Shaping a minibinder against a corrinoid adenosyltransferase

The starting design was a 65-residue minibinder that lay with a strand and a helix against a mostly helical face of its target, a corrinoid adenosyltransferase from the PVC group of bacteria.

Target sequence: MAPFSHPDSAASNNEDLTHLPGAGRISKADEIFDALGDLDELNAALGALKIRLPDPILAGRTESIQLDVQRIAAEIAAGASGLAPDALDRLASWQADLEAGLPPLHGFVLPGATESSARAHLARTVCRRAERSLIRAAQVHPGRIPAAARTYANRLSGWLFALARKLETAPAGSVPPMNE

Starting binder sequence: SDYEIDRVKIKIKGNEVTIVFYDKDGKEILDLYFPDRKDKDYIRELLEAYGIDEELIEEIMKVIS

The two are predicted to dock like this:
């Protein structure tokens, strides 16, 4: 999917929104475009993660999250309806499910213990960058970035952290291989 | 011009922390979740990105340390 950008209006983004004598208007879309690009990259990283997840329930939840990310991007780019009202609650519930089976956090395992955990960590770091670009865009362009979008990105990085941990515990030899 | 923070609630559960900011009318302004409160550089970076005063950031970091 091509990143969302202002169609044919990229020229003169640093110029007046309207031409009025003595009243310069600042129209800056660079931060919006950066945020949209980061969301697009996040969705690609989620897709790359999804195709390597051993549990089809987790793959299905990842796909649902990809749809939520698309809804955020469409709202920012085109004024679409945005996140469903229960999107944050679903994400929190799915994180709690992951965490219910996790051991206490012990030491650090380097990202990359398995291919799927490496992709979850990559998606997590991309998500953190998208969160920062959404914050910056919201500050430069008040009213353009819904608060729910920033909250969702913040919560999604938490979900991806829990997912990466779950995927890392499988290689410790305490979890049977998938399809067994 | 922007929200002014009147109150901050910090909820710590093991390594997880949630930081909720309220304005003077009791309206929630911001609700931030961090899965690992030892990730201090990230937490500080995000609070700075939201424009939280450095003095308040230091108070928050002290509480969650």
């Amino acid at each position: 999917m091509a990143p969302f950008s202002h169609p044919d209006s990229a020229a003169s983004n640093n110029e007046d929104l309207t031409h009025l004598p003595g009243a310069g208007r600042i129209s800056k879309a660079d931060e919006i475009f950066d945020a949209l690009g980061d969301l697009d990259e996040l969705n690609a990283a989620l897709g790359a993660l999804k195709i390597r997840l051993p549990d089809p329930i987790l793959a299905g939840r990842t796909e649902s999250i990809q749809l939520d990310v698309q809804r955020i991007a469409a709202e920012i780019a085109a004024g679409a309806s945005g996140l469903a009202p229960d999107a944050l609650d679903r994400l929190a519930s799915w994180q709690a499910d992951l965490e219910a089976g996790l051991p206490p956090l012990h030491g650090f395992v380097l990202p990359g213990a398995t291919e799927s955990s490496a992709r979850a960590h990559l998606a997590r770091t991309v998500c953190r960058r998208a969160e920062r670009s959404l914050i910056r865009a919201a500050q430069v362009h008040p009213g353009r970035i819904p608060a729910a979008a920033r909250t969702y990105a913040n919560r999604l990085s938490g979900w991806l952290f829990a997912l990466a941990r779950k995927l890392e515990t499988a290689p410790a030899g305490s979890v049977p291989p998938m399809n067994e | 011009s922007d929200y002014e923070i009147d109150r901050v609630k910090i909820k710590i559960k093991g390594n997880e922390v949630t930081i909720v900011f309220y304005d003077k009318d009791g309206k929630e302004i911001l609700d931030l979740y961090f899965p690992d409160r030892k990730d201090k550089d990230y937490i500080r970076e995000l609070l700075e990105a939201y424009g939280i005063d450095e003095e308040l950031i230091e108070e928050i970091m002290k509480v969650i340390s």

Every structure here, and every effect on binding, came from computation rather than experiment.

On the binder's third strand, D31 and Y33 met the target around N154 and R155. Its first helix set Y42, L46, A49 and Y50 along target residues R128 to Q139, while its loops reached L105 and F161. In what follows, the changed residues are the binder's, and the partners they touch are the target's.

Variant 1. The changes were N15→H and A49→L. N15, in a loop, rested on L105, and A49, in the first helix, touched I135 and made a backbone hydrogen bond to Q139. Versus the starting design, the pair was predicted to bind better. H15 stayed on L105, while L49 kept alanine's contacts and also reached R132 and R136. Arginine has a long hydrocarbon stem, and covering such stems with leucine may have helped, though histidine could share the credit. Both changes were carried forward.

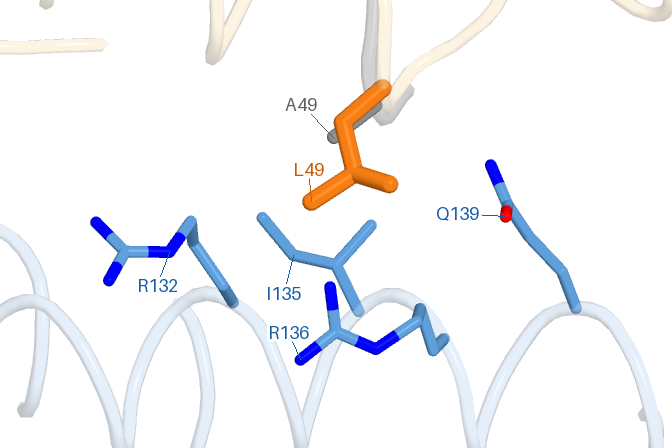
A49→L beside target R132, I135, R136 and Q139, with the old side chain gray, the new one orange and the target's residues blue. The close-ups each come from a single predicted structure, whose polar contacts are dashed; the text counts only contacts that most of the models share.

Variant 2. Next came E16→K on the second strand, with L32→I and Y33→F on the third. E16 sat near the like-charged E99, L32 grazed N154 and R155, and Y33 lay against Q95, R155 and G158, hydrogen bonding to Q95. For predicted binding, the combination was beneficial. K16 formed a salt bridge with E99, and turning repulsion into attraction seems the likeliest reason for the gain. F33 gave up Q95 but kept its other packing and its backbone hydrogen bond to N154. I32 remained peripheral, and binder E45 stopped packing against R132. This became the running best.

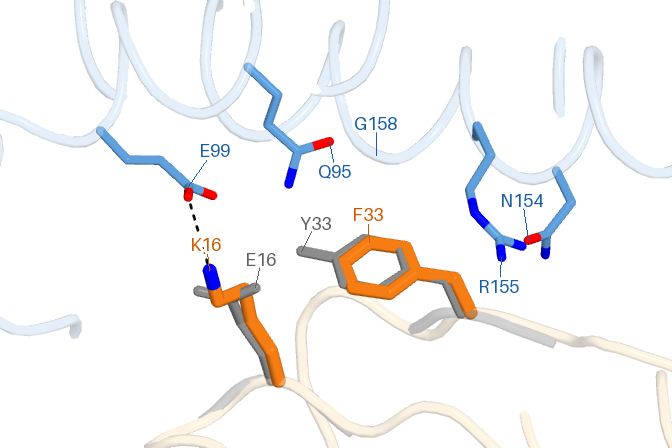
Y33→F and E16→K with target Q95, E99, N154, R155 and G158.

Variant 3. This combined D39→E, L46→H and G51→V. The loop residue D39 paired with R128, L46 in the helix nestled against E131 and I135, and G51 only brushed Q139. Modelled binding was severely impaired. The variant could not be placed reliably on the target, so there were no new contacts to read. A polar ring may have suited I135 poorly, or valine may have strained a loop that had held glycine. The changes were dropped.

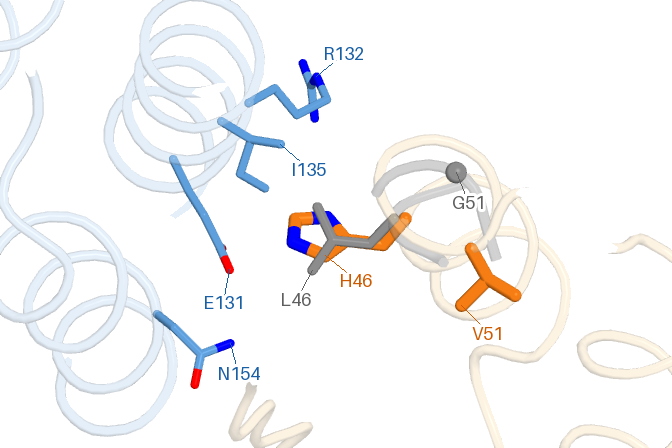
L46→H and G51→V, laid onto the earlier design's pose, with target E131, R132, I135 and N154.

Variant 4. Here D39→E was paired with I29→L. D39 had its salt bridge to R128, while I29, on the third strand, had no lasting contact. This binder was expected to stick better than the running best. E39 kept the bridge, and L29 just reached R150. Elsewhere, P35 left G158, Y42 lost a hydrogen bond to E131, and E45 lost a salt bridge to R132, so the contacts offered no clear explanation. Both changes were kept, and D39→E now looked an unlikely cause of the previous setback.

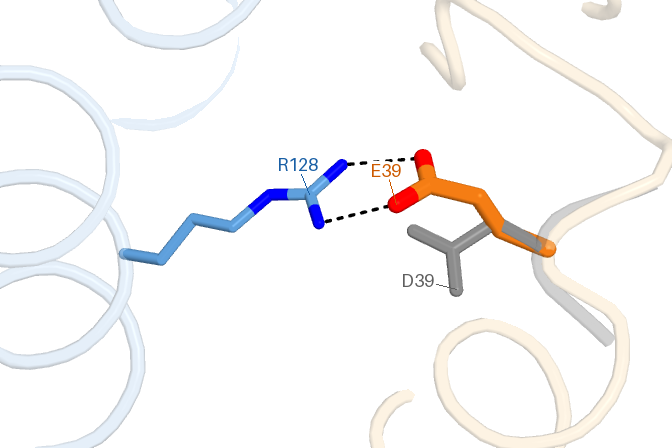
D39→E beside target R128.

Variant 5. Y42→Q and L49→V both fell in the first helix, where Y42 leaned on R128 and L49 spanned R132, I135 and R136. Versus the running best, the pair was predicted to bind far worse. Yet Q42 still touched R128 and added a hydrogen bond, V49 kept leucine's partners, and salt bridges appeared elsewhere. Perhaps the smaller side chains covered the same partners less fully, and valine is also less comfortable in a helix. Neither change was kept.

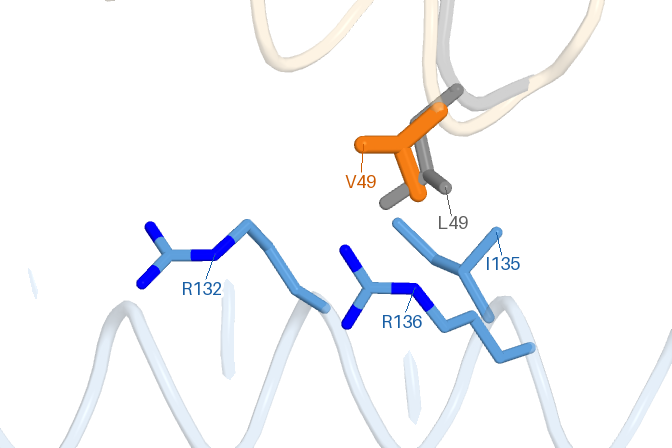
L49→V with target R132, I135 and R136.

Variant 6. The changes were D2→N, in the opening loop, and I64→V, in the second helix. Neither original residue held a steady contact with the target. For computed binding, the pair was essentially inconsequential. N2 skimmed Q139 and V64 stayed clear, as might be expected of mild substitutions outside the main interface. The running best stood.

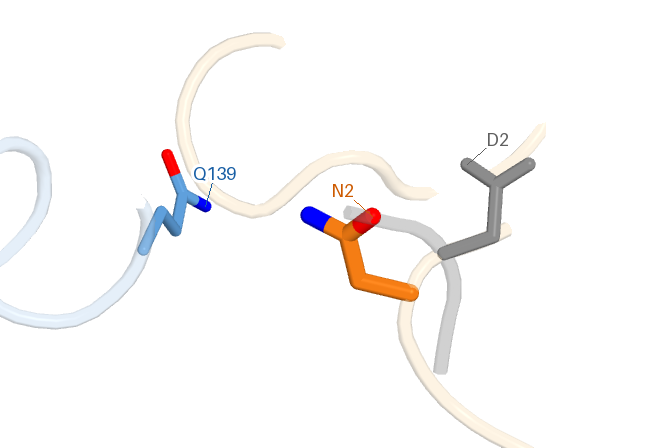
D2→N near target Q139.

Variant 7. Two loop positions changed, D36→E and G51→K. D36 lay against L105, and G51 was at the fringe of Q139. Predicted binding was roughly preserved. E36 only brushed L105 and F161, and K51 made similarly slight contact with Q139. These edge positions apparently had room for longer, charged side chains, but neither change was adopted.

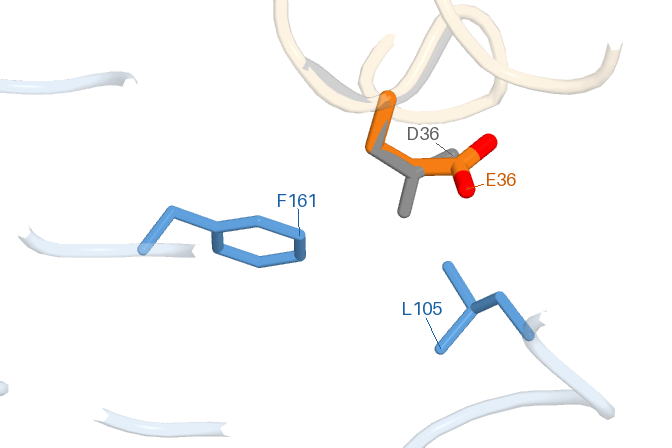
D36→E with target L105 and F161.

Variant 8. Y3→N came with L49→A, a return to the original alanine. The loop residue Y3 grazed R150, while L49 covered R132, I135 and R136. This binder was expected to stick less well than the running best. N3 lost touch with the target, and A49 let go of both arginines. Binder Y42 and E45 regained contacts with E131 and R132, respectively, without making up the loss. Together with variant 1, this suggested that leucine's reach mattered, although it was never tested alone. The changes were set aside.

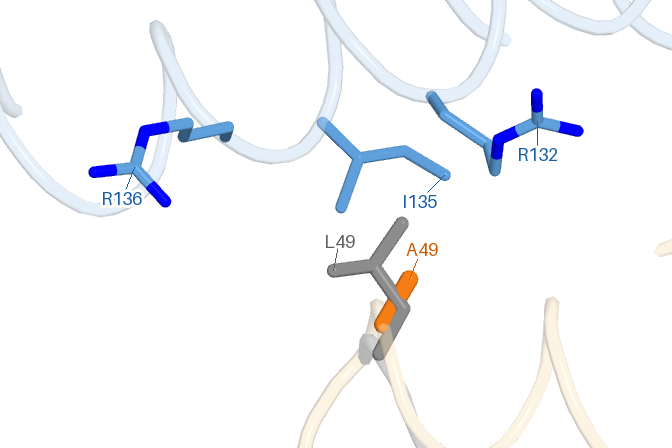
L49→A with target R132, I135 and R136.

Variant 9. This brought together L30→Y, F33→L and Y42→H. On the third strand, L30 lightly touched R150 and F33 lay over R155 and G158, while Y42 rested on R128. Versus the running best, the variant was predicted to bind much worse. Y30 found no steady partner, L33 no longer covered G158, and H42 gained a hydrogen bond to R128. D31 also lost its backbone bond to R155, and D36 left L105. Glycine leaves a flat patch on a helix that a ring can cover well, so removing phenylalanine may have loosened the strand. None of the changes was retained.

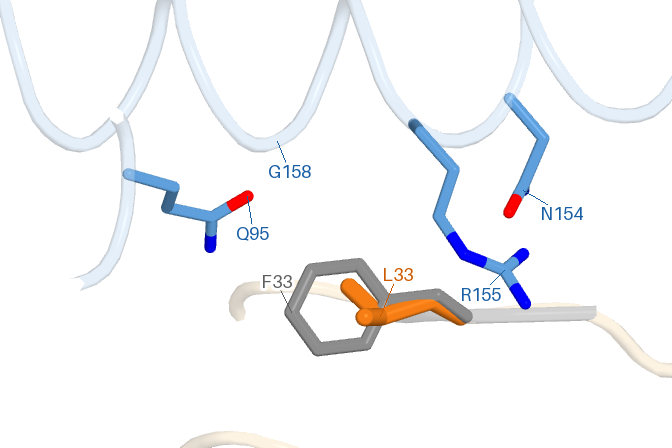
F33→L with target Q95, N154, R155 and G158.

Variant 10. L30→M and D31→N were neighbours on the third strand. L30 brushed R150, and D31 held R155 through a backbone hydrogen bond and a salt bridge. For modelled binding, the pair was harmful. M30 had no stable contact, and N31 kept the backbone bond but offered only a neutral hydrogen bond in place of the bridge. Because the two side chains are so close in shape, the missing charge was the likelier cause. The running best stayed.

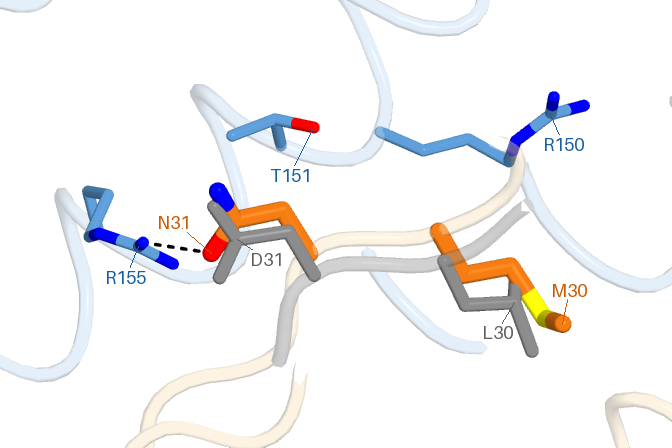
D31→N and L30→M with target R150, T151 and R155.

Variant 11. D36→E returned, now with L46→N. D36 had rested on L105, and L46 on E131 and I135. Computed binding was strongly impaired. E36 merely grazed F161, N46 made only faint contact with E131, R132 and I135, and the neighbouring L49 lost R136. Since D36→E had been tolerated in variant 7, suspicion fell on asparagine, a short polar group in a place that had held a hydrophobic one. The pair was discarded.

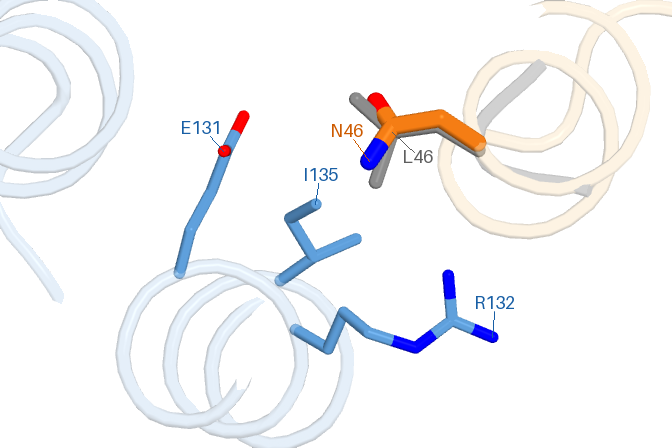
L46→N with target E131, R132 and I135.

Variant 12. D31→A and L46→K altered the strand residue paired with R155 and the helix residue seated on E131 and I135. This binder was expected to stick far less well than the running best. No dependable bound arrangement emerged. Alanine could not supply a salt bridge, and lysine probably brought a charge close to I135, so either might have been responsible. Neither was carried forward.

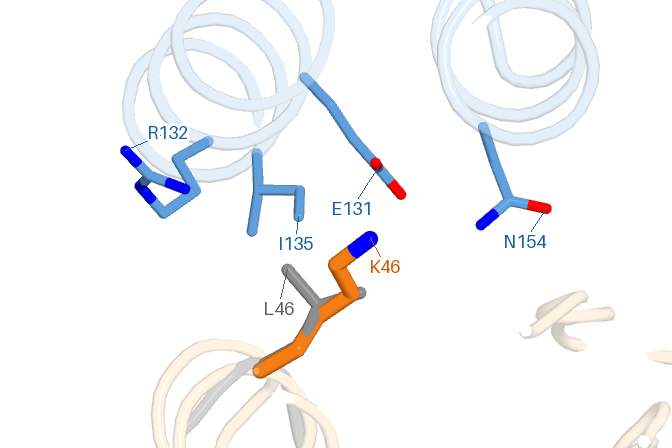
L46→K, laid onto the earlier design's pose, with target E131, R132, I135 and N154.

Variant 13. The changes were F33→W, D36→H and Y42→I, at residues that lay against R155 and G158, against L105, and against R128, respectively. Versus the running best, the variant was predicted to bind far worse. Its position on the target was uncertain, leaving only conjecture. Tryptophan may have been too bulky over G158, and isoleucine lacked tyrosine's broad face for the arginine. The running best was unchanged.

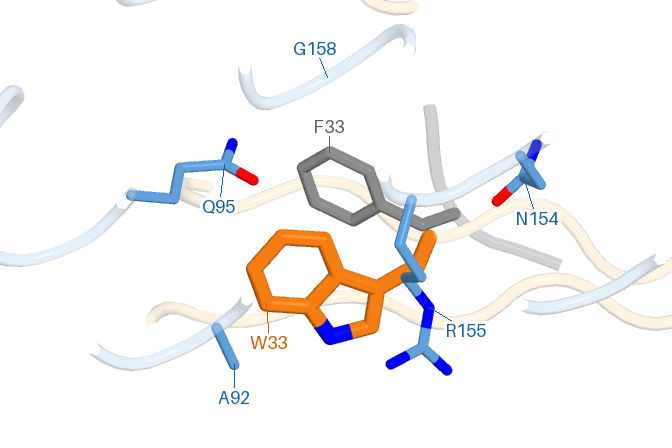
F33→W with target A92, Q95, N154, R155 and G158.

Variant 14. Y42→W and L46→R sat a helical turn apart, where tyrosine touched R128 and leucine touched E131 and I135. For predicted binding, the pair was very harmful. W42 stayed on R128, and R46 formed a salt bridge with E131 and a hydrogen bond to the backbone of R128, but it did not pack against I135. The new polar bonds may have been a poor trade for hydrophobic contact, though the larger ring could also have contributed. Both changes were dropped.

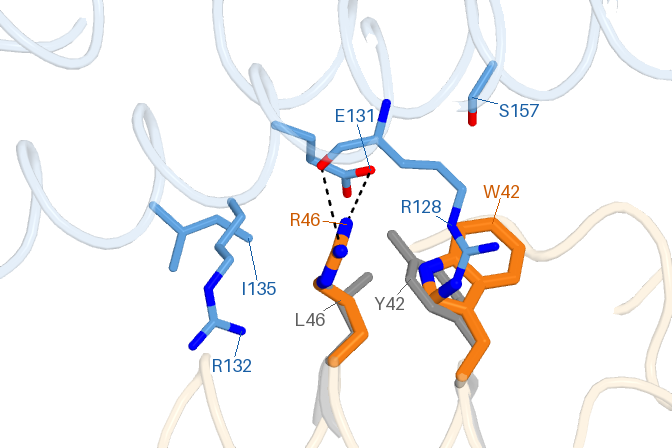
L46→R and Y42→W with target R128, E131, R132, I135 and S157.

Variant 15. P35→I and E39→Y changed loop residues that sat against F161 and paired with R128, respectively. Modelled binding was greatly impaired. The variant had no convincing placement on the target. Losing proline may have relaxed the loop, and tyrosine could not replace the negative charge, but the two effects could not be separated. These changes were not kept.

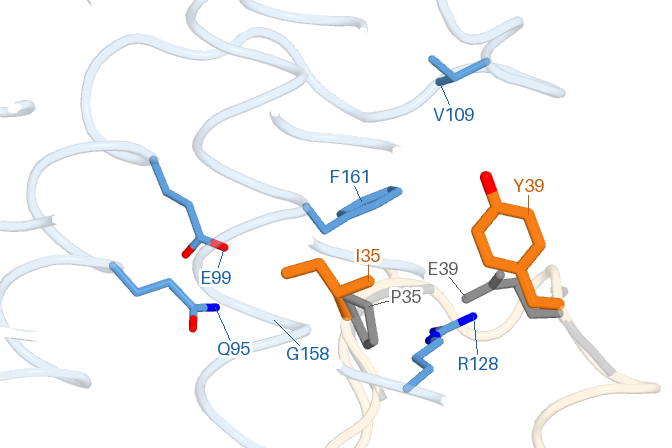
E39→Y and P35→I, laid onto the earlier design's pose, with target Q95, E99, V109, R128, G158 and F161.

The best design overall was variant 4, carrying N15→H, E16→K, I29→L, L32→I, Y33→F, D39→E and A49→L. It was predicted to bind far better than the start, with a confidently modelled interface.

Final binder sequence: SDYEIDRVKIKIKGHKVTIVFYDKDGKELLDIFFPDRKEKDYIRELLELYGIDEELIEEIMKVIS

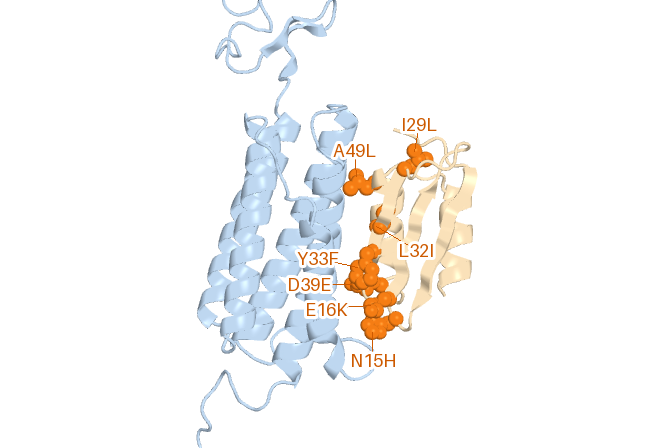
The whole final complex, with the target pale blue, the binder pale orange and the side chains that differ from the start as orange spheres.

So what did this target want? Most changes came in groups, so the lessons are inferences, but the predictions favored a hydrophobic helix face around target I135, made of binder L46, L49 and Y50, with Y50 also hydrogen bonding to R150. They favored phenylalanine at binder position 33 over G158, tyrosine at 42 against R128, and proline at 35 against F161, with H15 and D36 resting on L105. Around these, they favored complementary charges: lysine at 16 for E99, aspartate at 31 for R155, and an acid at 39 for R128.

The things to avoid, by the same predictions, were polar or charged side chains at 46, smaller ones at 49, loss of the acids at 31 and 39, and replacement of the rings at 33, 35 and 42 in the ways tried beyond Y33→F. Extra hydrogen bonds and salt bridges did not rescue variants that gave up close packing.